The target is a BLUF domain-containing protein from Brevundimonas.

Target sequence: MARSLERLAYRSRATVSVDSLLLIADVLAVSQRNNRRDGVSGALTYSDGVFFQVVEGYPEDLDRLLRRLSEDPRHSAITIVHRAPVAGRLFGEWSMTAPRIAPDLAPAMKKAVEESDIAPSLAIETLRRLATASPQAD

Starting minibinder sequence: RKPTREEYLEEFKSWLPEEMSELEAKAFIRVAPLFVEAGLMSREGFEVFLDLMEDEYGVDSDYIDEYREKYLNN

This is the structural model for those sequences.
């Protein structure tokens, strides 16, 4: 049976009190390595102790990703806000990207993440726009 | 060149759920002004977005008109 590409969006809470740049860099580096191995693509953002992540891949690879996340001591309170089959990737250029967010765009992204339980599509689209507006693939 | 109304509608429908509760639609409406202020959505796009929320997702017209008054008539 043909496997169906899925998109998964989730929030989690950072458990450590470290410089946000160091925390983001560490999470990003690990995610990029694992995602490259597993054919997963995605993007993440971090604000006020909360990670929001959107990833795309095949079901068993995403299941393995969630298992790793549940065992990672830097994350807690994992909340899946969306998981569905999709026809194509939104973040296919990156194994994982963490777009820089200009200060005047930060309120919109933060609010979209806060509303992601009710409106995950808006949070996903907001992150997509920020990822494409800040190209970091070289 | 500016997108047409139909182009805005096509874009919005490409990522919006086909069905939303009024509560979900109101969450989108609460966030949308921040996207306009940040340059992620044009004022023309926001007007079309509010029409879509009213016409296809059934959000109460008085609620929509409150946002039109606050953000499109200033």
């Amino acid at each position: 049976m043909a496997r169906s590409l899925e998109r998964l969006a989730y929030r989690s809470r950072a458990t450590v009190s470290v410089d946000s740049l160091l925390l983001i860099a560490d999470v990003l580096a690990v995610s990029q390595r694992n995602n490259r191995r597993d054919g997963v693509s995605g993007a993440l953002t971090y604000s006020d102790g909360v990670f929001f992540q959107v990833v795309e891949g095949y079901p068993e690879d995403l299941d393995r990703l969630l298992r790793r996340l549940s065992e990672d001591p830097r994350h807690s309170a994992i909340t899946i806000v969306h998981r569905a089959p999709v026809a194509g990737r939104l973040f296919g250029e990156w194994s994982m990207t963490a777009p820089r967010i200009a200060p005047d765009l930060a309120p919109a992204m933060k609010k979209a993440v806060e509303e992601s339980d009710i409106a995950p599509s808006l949070a996903i689209e907001t992150l997509r726009r920020l990822a494409t507006a800040s190209p970091q693939a070289d | 060149r500016k997108p047409t109304r139909e182009e805005y509608l096509e874009e919005f429908k490409s990522w919006l759920p086909e069905e939303m509760s009024e509560l979900e639609a109101k969450a989108f409406i609460r966030v949308a002004p921040l996207f306009v202020e940040a340059g992620l959505m044009s004022r023309e796009g926001f007007e079309v977005f509010l029409d879509l929320m009213e016409d296809e997702y059934g959000v109460d017209s008085d609620y929509i008109d409150e946002y039109r008054e606050k953000y499109l008539n200033n």

All structures and binding outcomes here come from computation, not from measurement.

The first step makes F35W in the binder's second helix, and the variant's predicted binding far outperforms the start. The starting design has no reliable placement on the target, whereas Trp35 now lies against target Glu125, Thr126 and Arg129 and hydrogen-bonds to Thr126. Tryptophan offers a broader ring than phenylalanine and an NH donor, which together plausibly anchor the helix. This variant becomes the baseline.

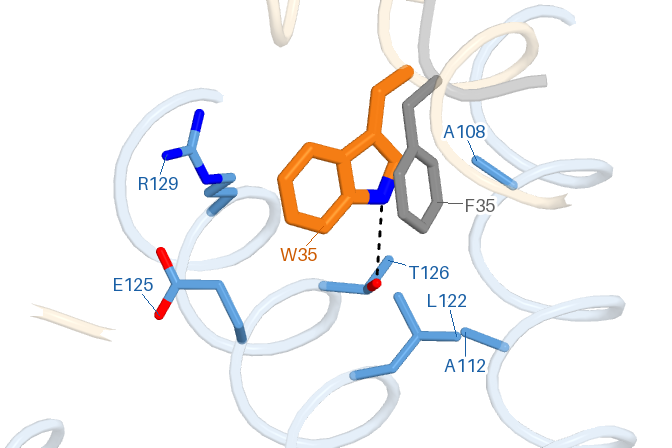
F35W, with the old side chain gray, the new one orange and target residues, including Glu125, Thr126 and Arg129, blue. In every panel, a dashed line is a polar contact in that particular model; only those that persist from model to model count as bonds in the text.

Next comes R30E, in the same helix, and the modelled complex weakens sharply. Binder Arg30 forms a salt bridge with target Glu115 while sitting near the like-charged Lys111. Glutamate reverses this arrangement, pairing with Lys111 and facing Glu115. The trade looks even, but binder Ala27 also loses its contact with Glu115, which suggests that an acid sits poorly beside that residue. Arg30 stays.

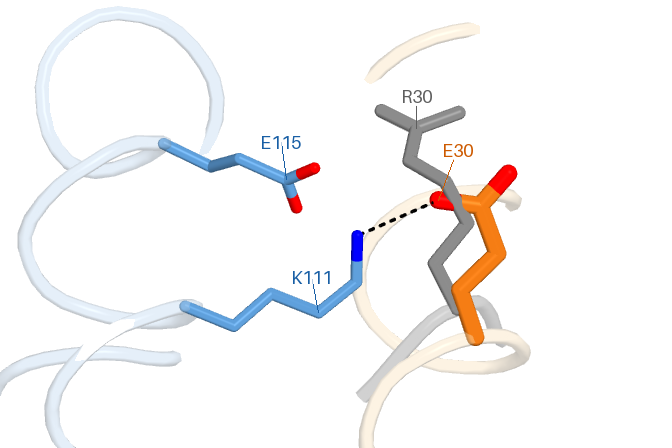
R30E beside target Lys111 and Glu115.

The E24F variant, also altered in the second helix, shows much poorer predicted binding. Binder Glu24 rests on target Ala119, and phenylalanine reaches Ile118 as well. Elsewhere, binder Val31 gains target Ala112, but binder Pro17 leaves target Ser121. The bulky ring may shift how the binder sits; added hydrophobic contact is no guarantee of improvement. The baseline is unchanged.

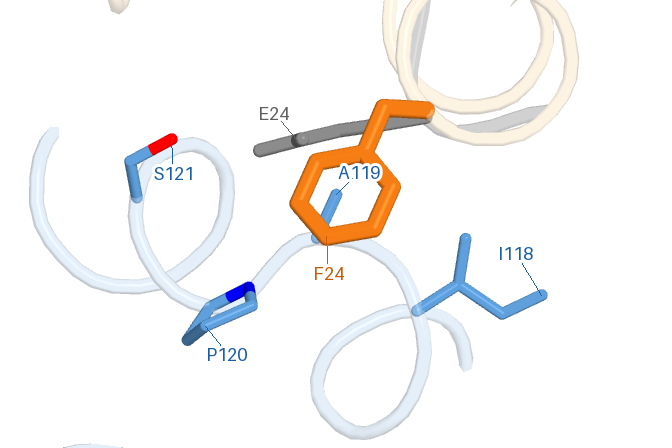
E24F with target Ile118, Ala119, Pro120 and Ser121.

As I read the prediction, combining L23M and F28K in the second helix is a loss for binding. Met23 touches target Ile118, as leucine does. Binder Phe28 covers target Ala119, Ser121 and Leu122, while lysine keeps Ala119 and Leu122 and hydrogen-bonds to Ser121. A charge probably suits this largely nonpolar patch less than a ring does, though this step alone cannot separate the mutations. Neither is kept.

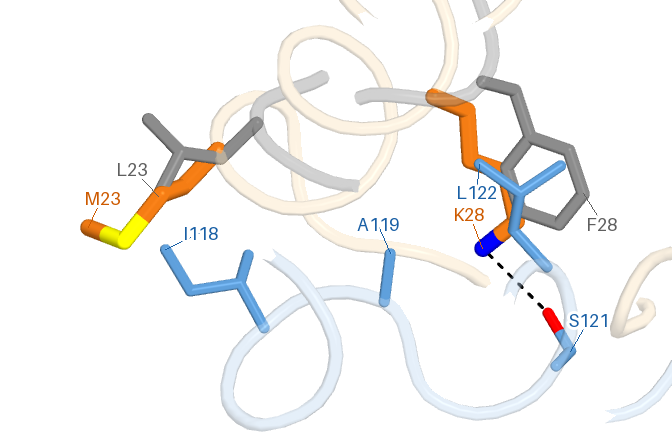
F28K and L23M near target Ile118, Ala119, Ser121 and Leu122.

Carrying R30Y, the design is expected to be a weaker binder than the baseline. Tyrosine leans on target Lys111 and removes the repulsion there, but gives up the salt bridge to Glu115. Binder Leu34 also loses Lys111. Both replacements of Arg30 so far break that bridge, which points to its value, and arginine remains.

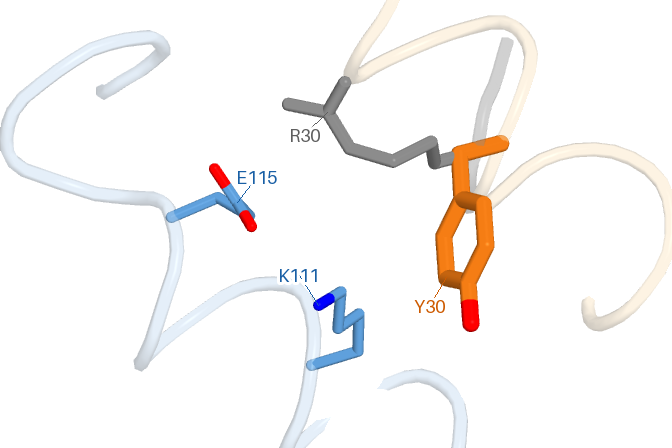
R30Y alongside target Lys111 and Glu115.

With V31Y, in the second helix, the binder is severely impaired in predicted binding relative to the baseline. Binder Val31 nestles against target Lys111 and Leu122. The tyrosine variant has no dependable placement, so there are no new contacts to compare, but the likely explanation is too little room for the ring. Valine is retained.

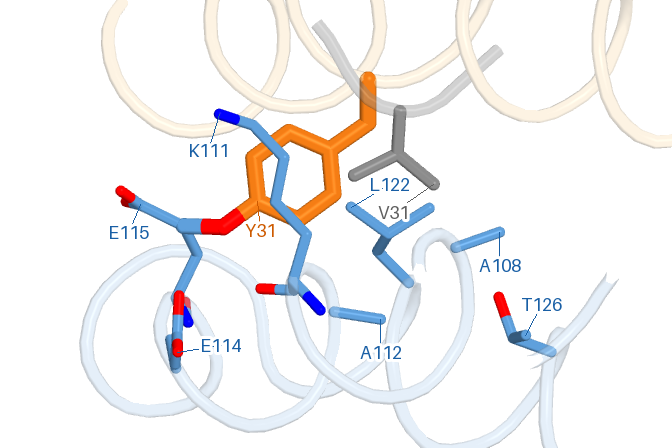
V31Y among target residues including Lys111, Ala112, Glu115 and Leu122.

Taken alone, L23M gives predicted binding that parallels the baseline. Leucine and methionine both meet target Ile118, so the exchange alters little and is not adopted. It does clarify the earlier pair, where F28K now looks like the source of the loss.

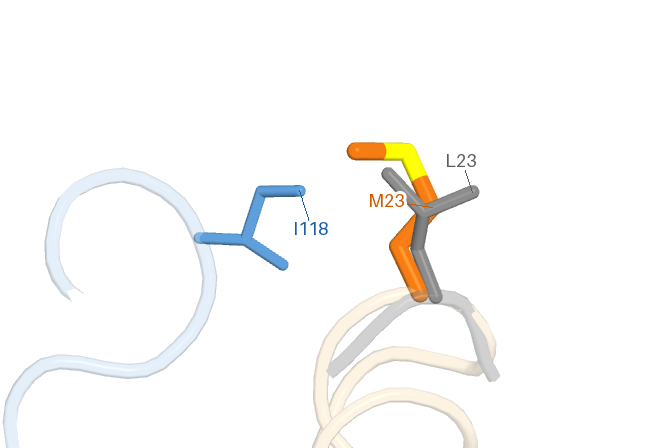
L23M next to target Ile118.

Owing to A38F, late in the second helix, the computed complex weakens greatly. Binder Ala38 sits against target Leu105, and phenylalanine adds Asp104. However, binder Leu34 and Leu40 lose target Lys111 and Leu130, respectively. The ring may act as a wedge where a methyl group allows close approach. The baseline keeps alanine.

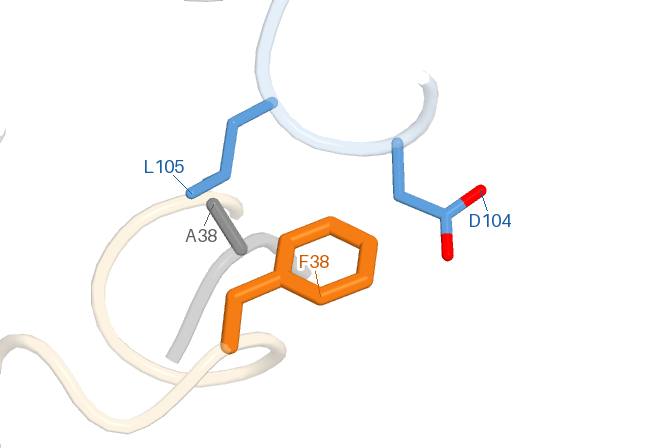
A38F with target Asp104 and Leu105.

The variant pairing R30V with L40N, in the loop after the second helix, shows far poorer predicted binding. Val30 touches target Lys111 but cannot form a salt bridge with Glu115. Binder Leu40 contacts target Leu105, Arg129 and Leu130; asparagine adds a hydrogen bond to Arg129 but lets go of Leu130. Lost charge pairing, lost nonpolar surface or both could be responsible, and both mutations are dropped.

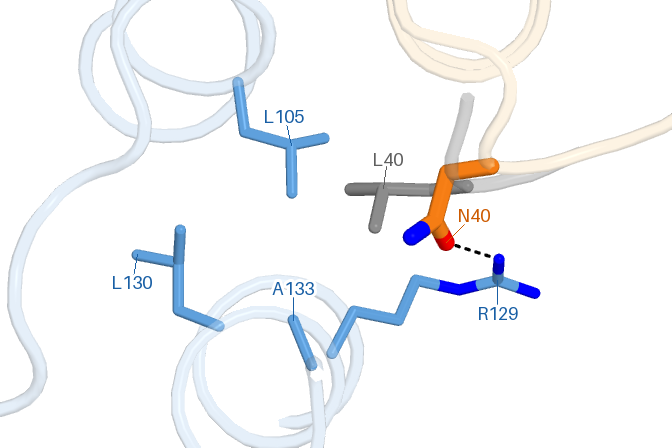
L40N near target Leu105, Arg129, Leu130 and Ala133.

The next step joins W15F, in the first helix, with the reversion W35F, and I read the prediction as a large loss for binding. Binder Trp15 touches target Glu125 and Arg129, while Phe15 keeps only Glu125. Phe35 meets target Ala108 and Thr126 but lacks tryptophan's hydrogen bond and its contacts with Glu125 and Arg129. The backbone hydrogen bond between binder Leu40 and Arg129 also disappears. The pair is discarded.

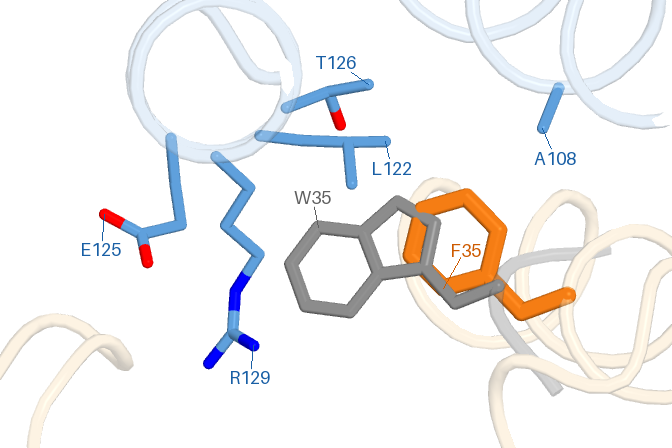
W35F with target Ala108, Leu122, Glu125, Thr126 and Arg129.

Carrying only W15F, the design is predicted to be a stronger binder than the baseline, and takes its place. Phe15 again keeps target Glu125 and releases Arg129, and binder Leu40 loses target Leu130. Binder Glu11 is no longer close to the like-charged Glu125, so eased repulsion may outweigh the reduced packing. The comparison also assigns the previous loss to W35F, underlining the importance of Trp35.

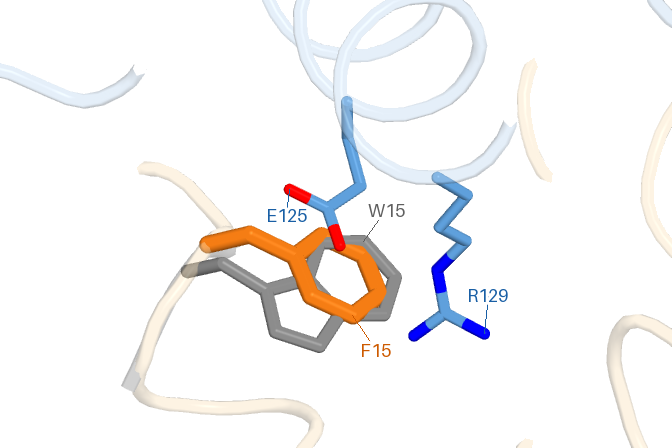
W15F beside target Glu125 and Arg129.

With L23E and L40F together, the binder is improved in predicted binding over this new baseline. Binder position 23 only grazes target Ile118, before and after. Phe40 preserves the contacts with target Leu105 and Arg129, including the backbone hydrogen bond, and reaches Leu130. Fuller coverage of those leucines is a reasonable explanation, although neither mutation is tested alone. Both enter the baseline.

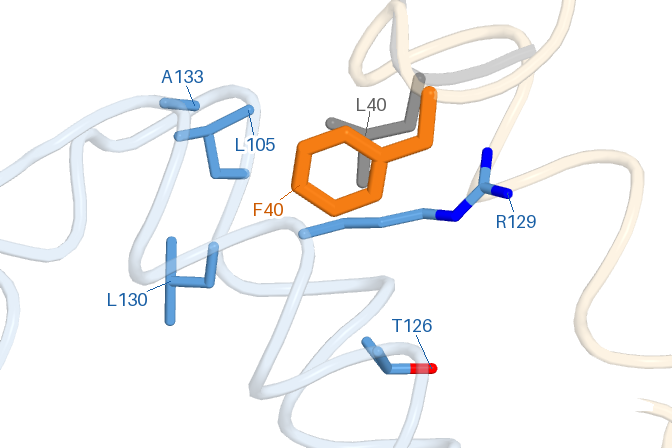
L40F among target Leu105, Thr126, Arg129, Leu130 and Ala133.

The F40E variant's modelled binding falls far short of the baseline. Glutamate gains a salt bridge with target Arg129 and still touches Leu105, but loses the ring's packing against Arg129 and Leu130. Binder Phe28 also slips off target Ala119. This site appears to value nonpolar bulk over charge pairing, so Phe40 stays.

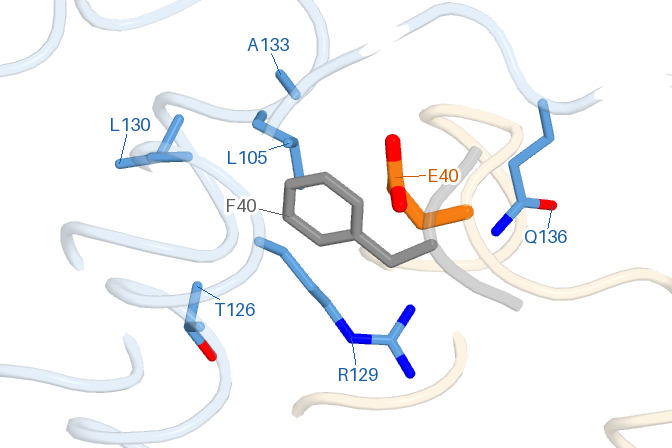
F40E with target residues including Leu105, Arg129 and Leu130.

When L34E, in the second helix, accompanies F40Y, the predicted complex weakens markedly. Binder Leu34 lies across target Pro107, Ala108 and Lys111, and glutamate loses Lys111 despite its opposite charge. Tyr40 retains all of phenylalanine's contacts. Shielding either a carboxylate or a hydroxyl from water can be costly, and the two effects cannot be separated here. Neither mutation is carried forward.

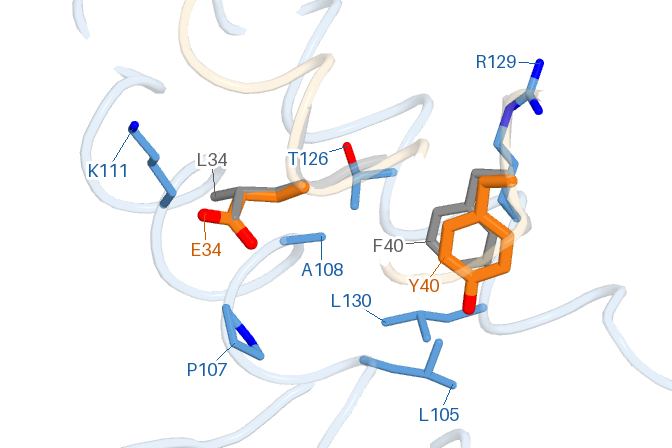
F40Y and L34E with target residues including Leu105, Pro107, Ala108, Lys111 and Leu130.

The R43K variant, altered in the third helix, shows essentially unchanged predicted binding. Neither side chain makes lasting contact with the target, and both are positive, so little difference is to be expected. The baseline keeps Arg43.

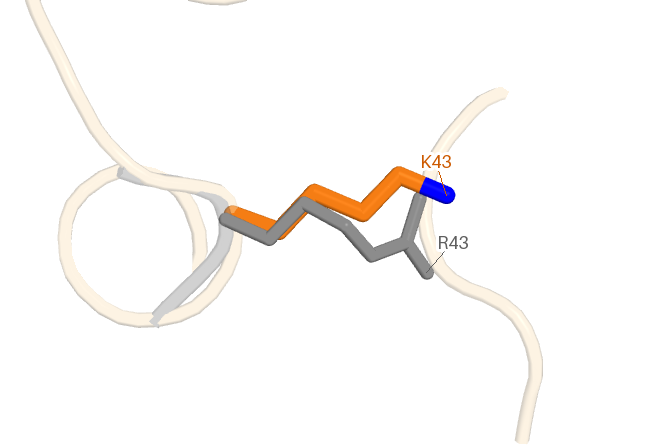
R43K, with no target residue near enough to be drawn.

E24R together with F40R is, by my reading of the prediction, a heavy loss for binding. In the baseline, binder Glu24 rests on target Ile118 and Ala119, and Phe40 on target Leu105, Arg129 and Leu130. The variant cannot be placed with confidence. Arg40 might be repelled by Arg129, but no contacts confirm this, and Arg24 may contribute too. Both are rejected.

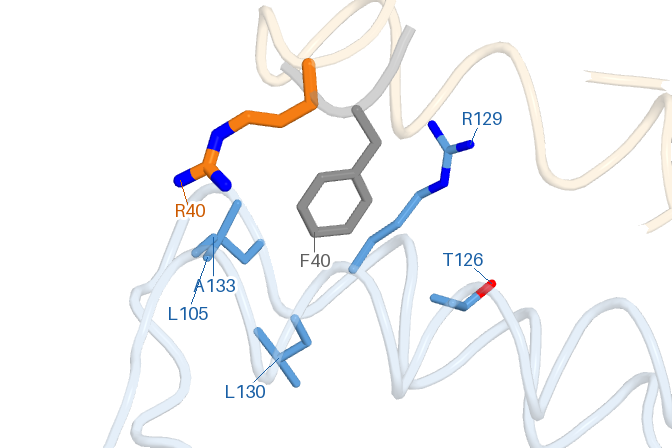
F40R, with the variant laid onto the earlier design's pose, near target Leu105, Arg129 and Leu130.

The best design overall carries F35W, W15F, L23E and L40F. It has a confidently modelled interface and is predicted to bind far better than the start.

Final sequence: RKPTREEYLEEFKSFLPEEMSEEEAKAFIRVAPLWVEAGFMSREGFEVFLDLMEDEYGVDSDYIDEYREKYLNN

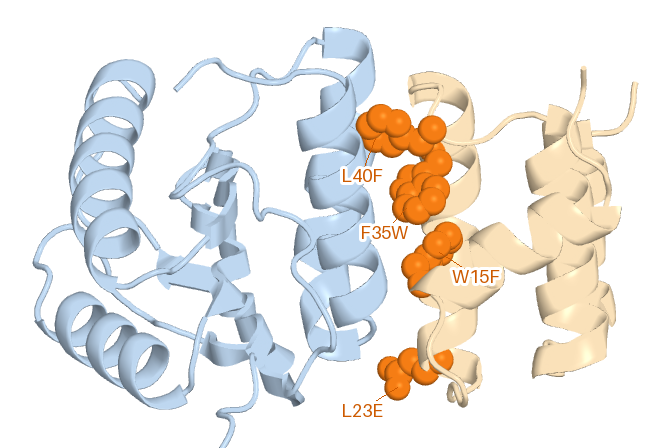
The whole final complex, with the target pale blue, the binder pale orange and side chains that differ from the start as orange spheres.

The predictions favor a binder that lays its second helix and the following loop across the target's helical surface between Leu105 and Leu130. The clearest preference is tryptophan at binder position 35, hydrogen-bonded to target Thr126. Around it, they favor phenylalanine at 28 against target Ala119 and Leu122, a nonpolar side chain such as phenylalanine at 40 against target Leu105 and Leu130, and phenylalanine over tryptophan at 15. Binder position 30 does best as arginine, paired with target Glu115, while 31 and 38 do best as compact valine and alanine. Binder Leu34 and Glu24 are worth keeping, though the evidence for Leu34 comes only from a paired change. Positions 23 and 43 tolerate the substitutions tried.

The predictions disfavor large rings at binder positions 24, 31 and 38, charges in place of the rings at 28 and 40, and loss of the Arg30 salt bridge. A new hydrogen bond or salt bridge should always be weighed against the packing it displaces.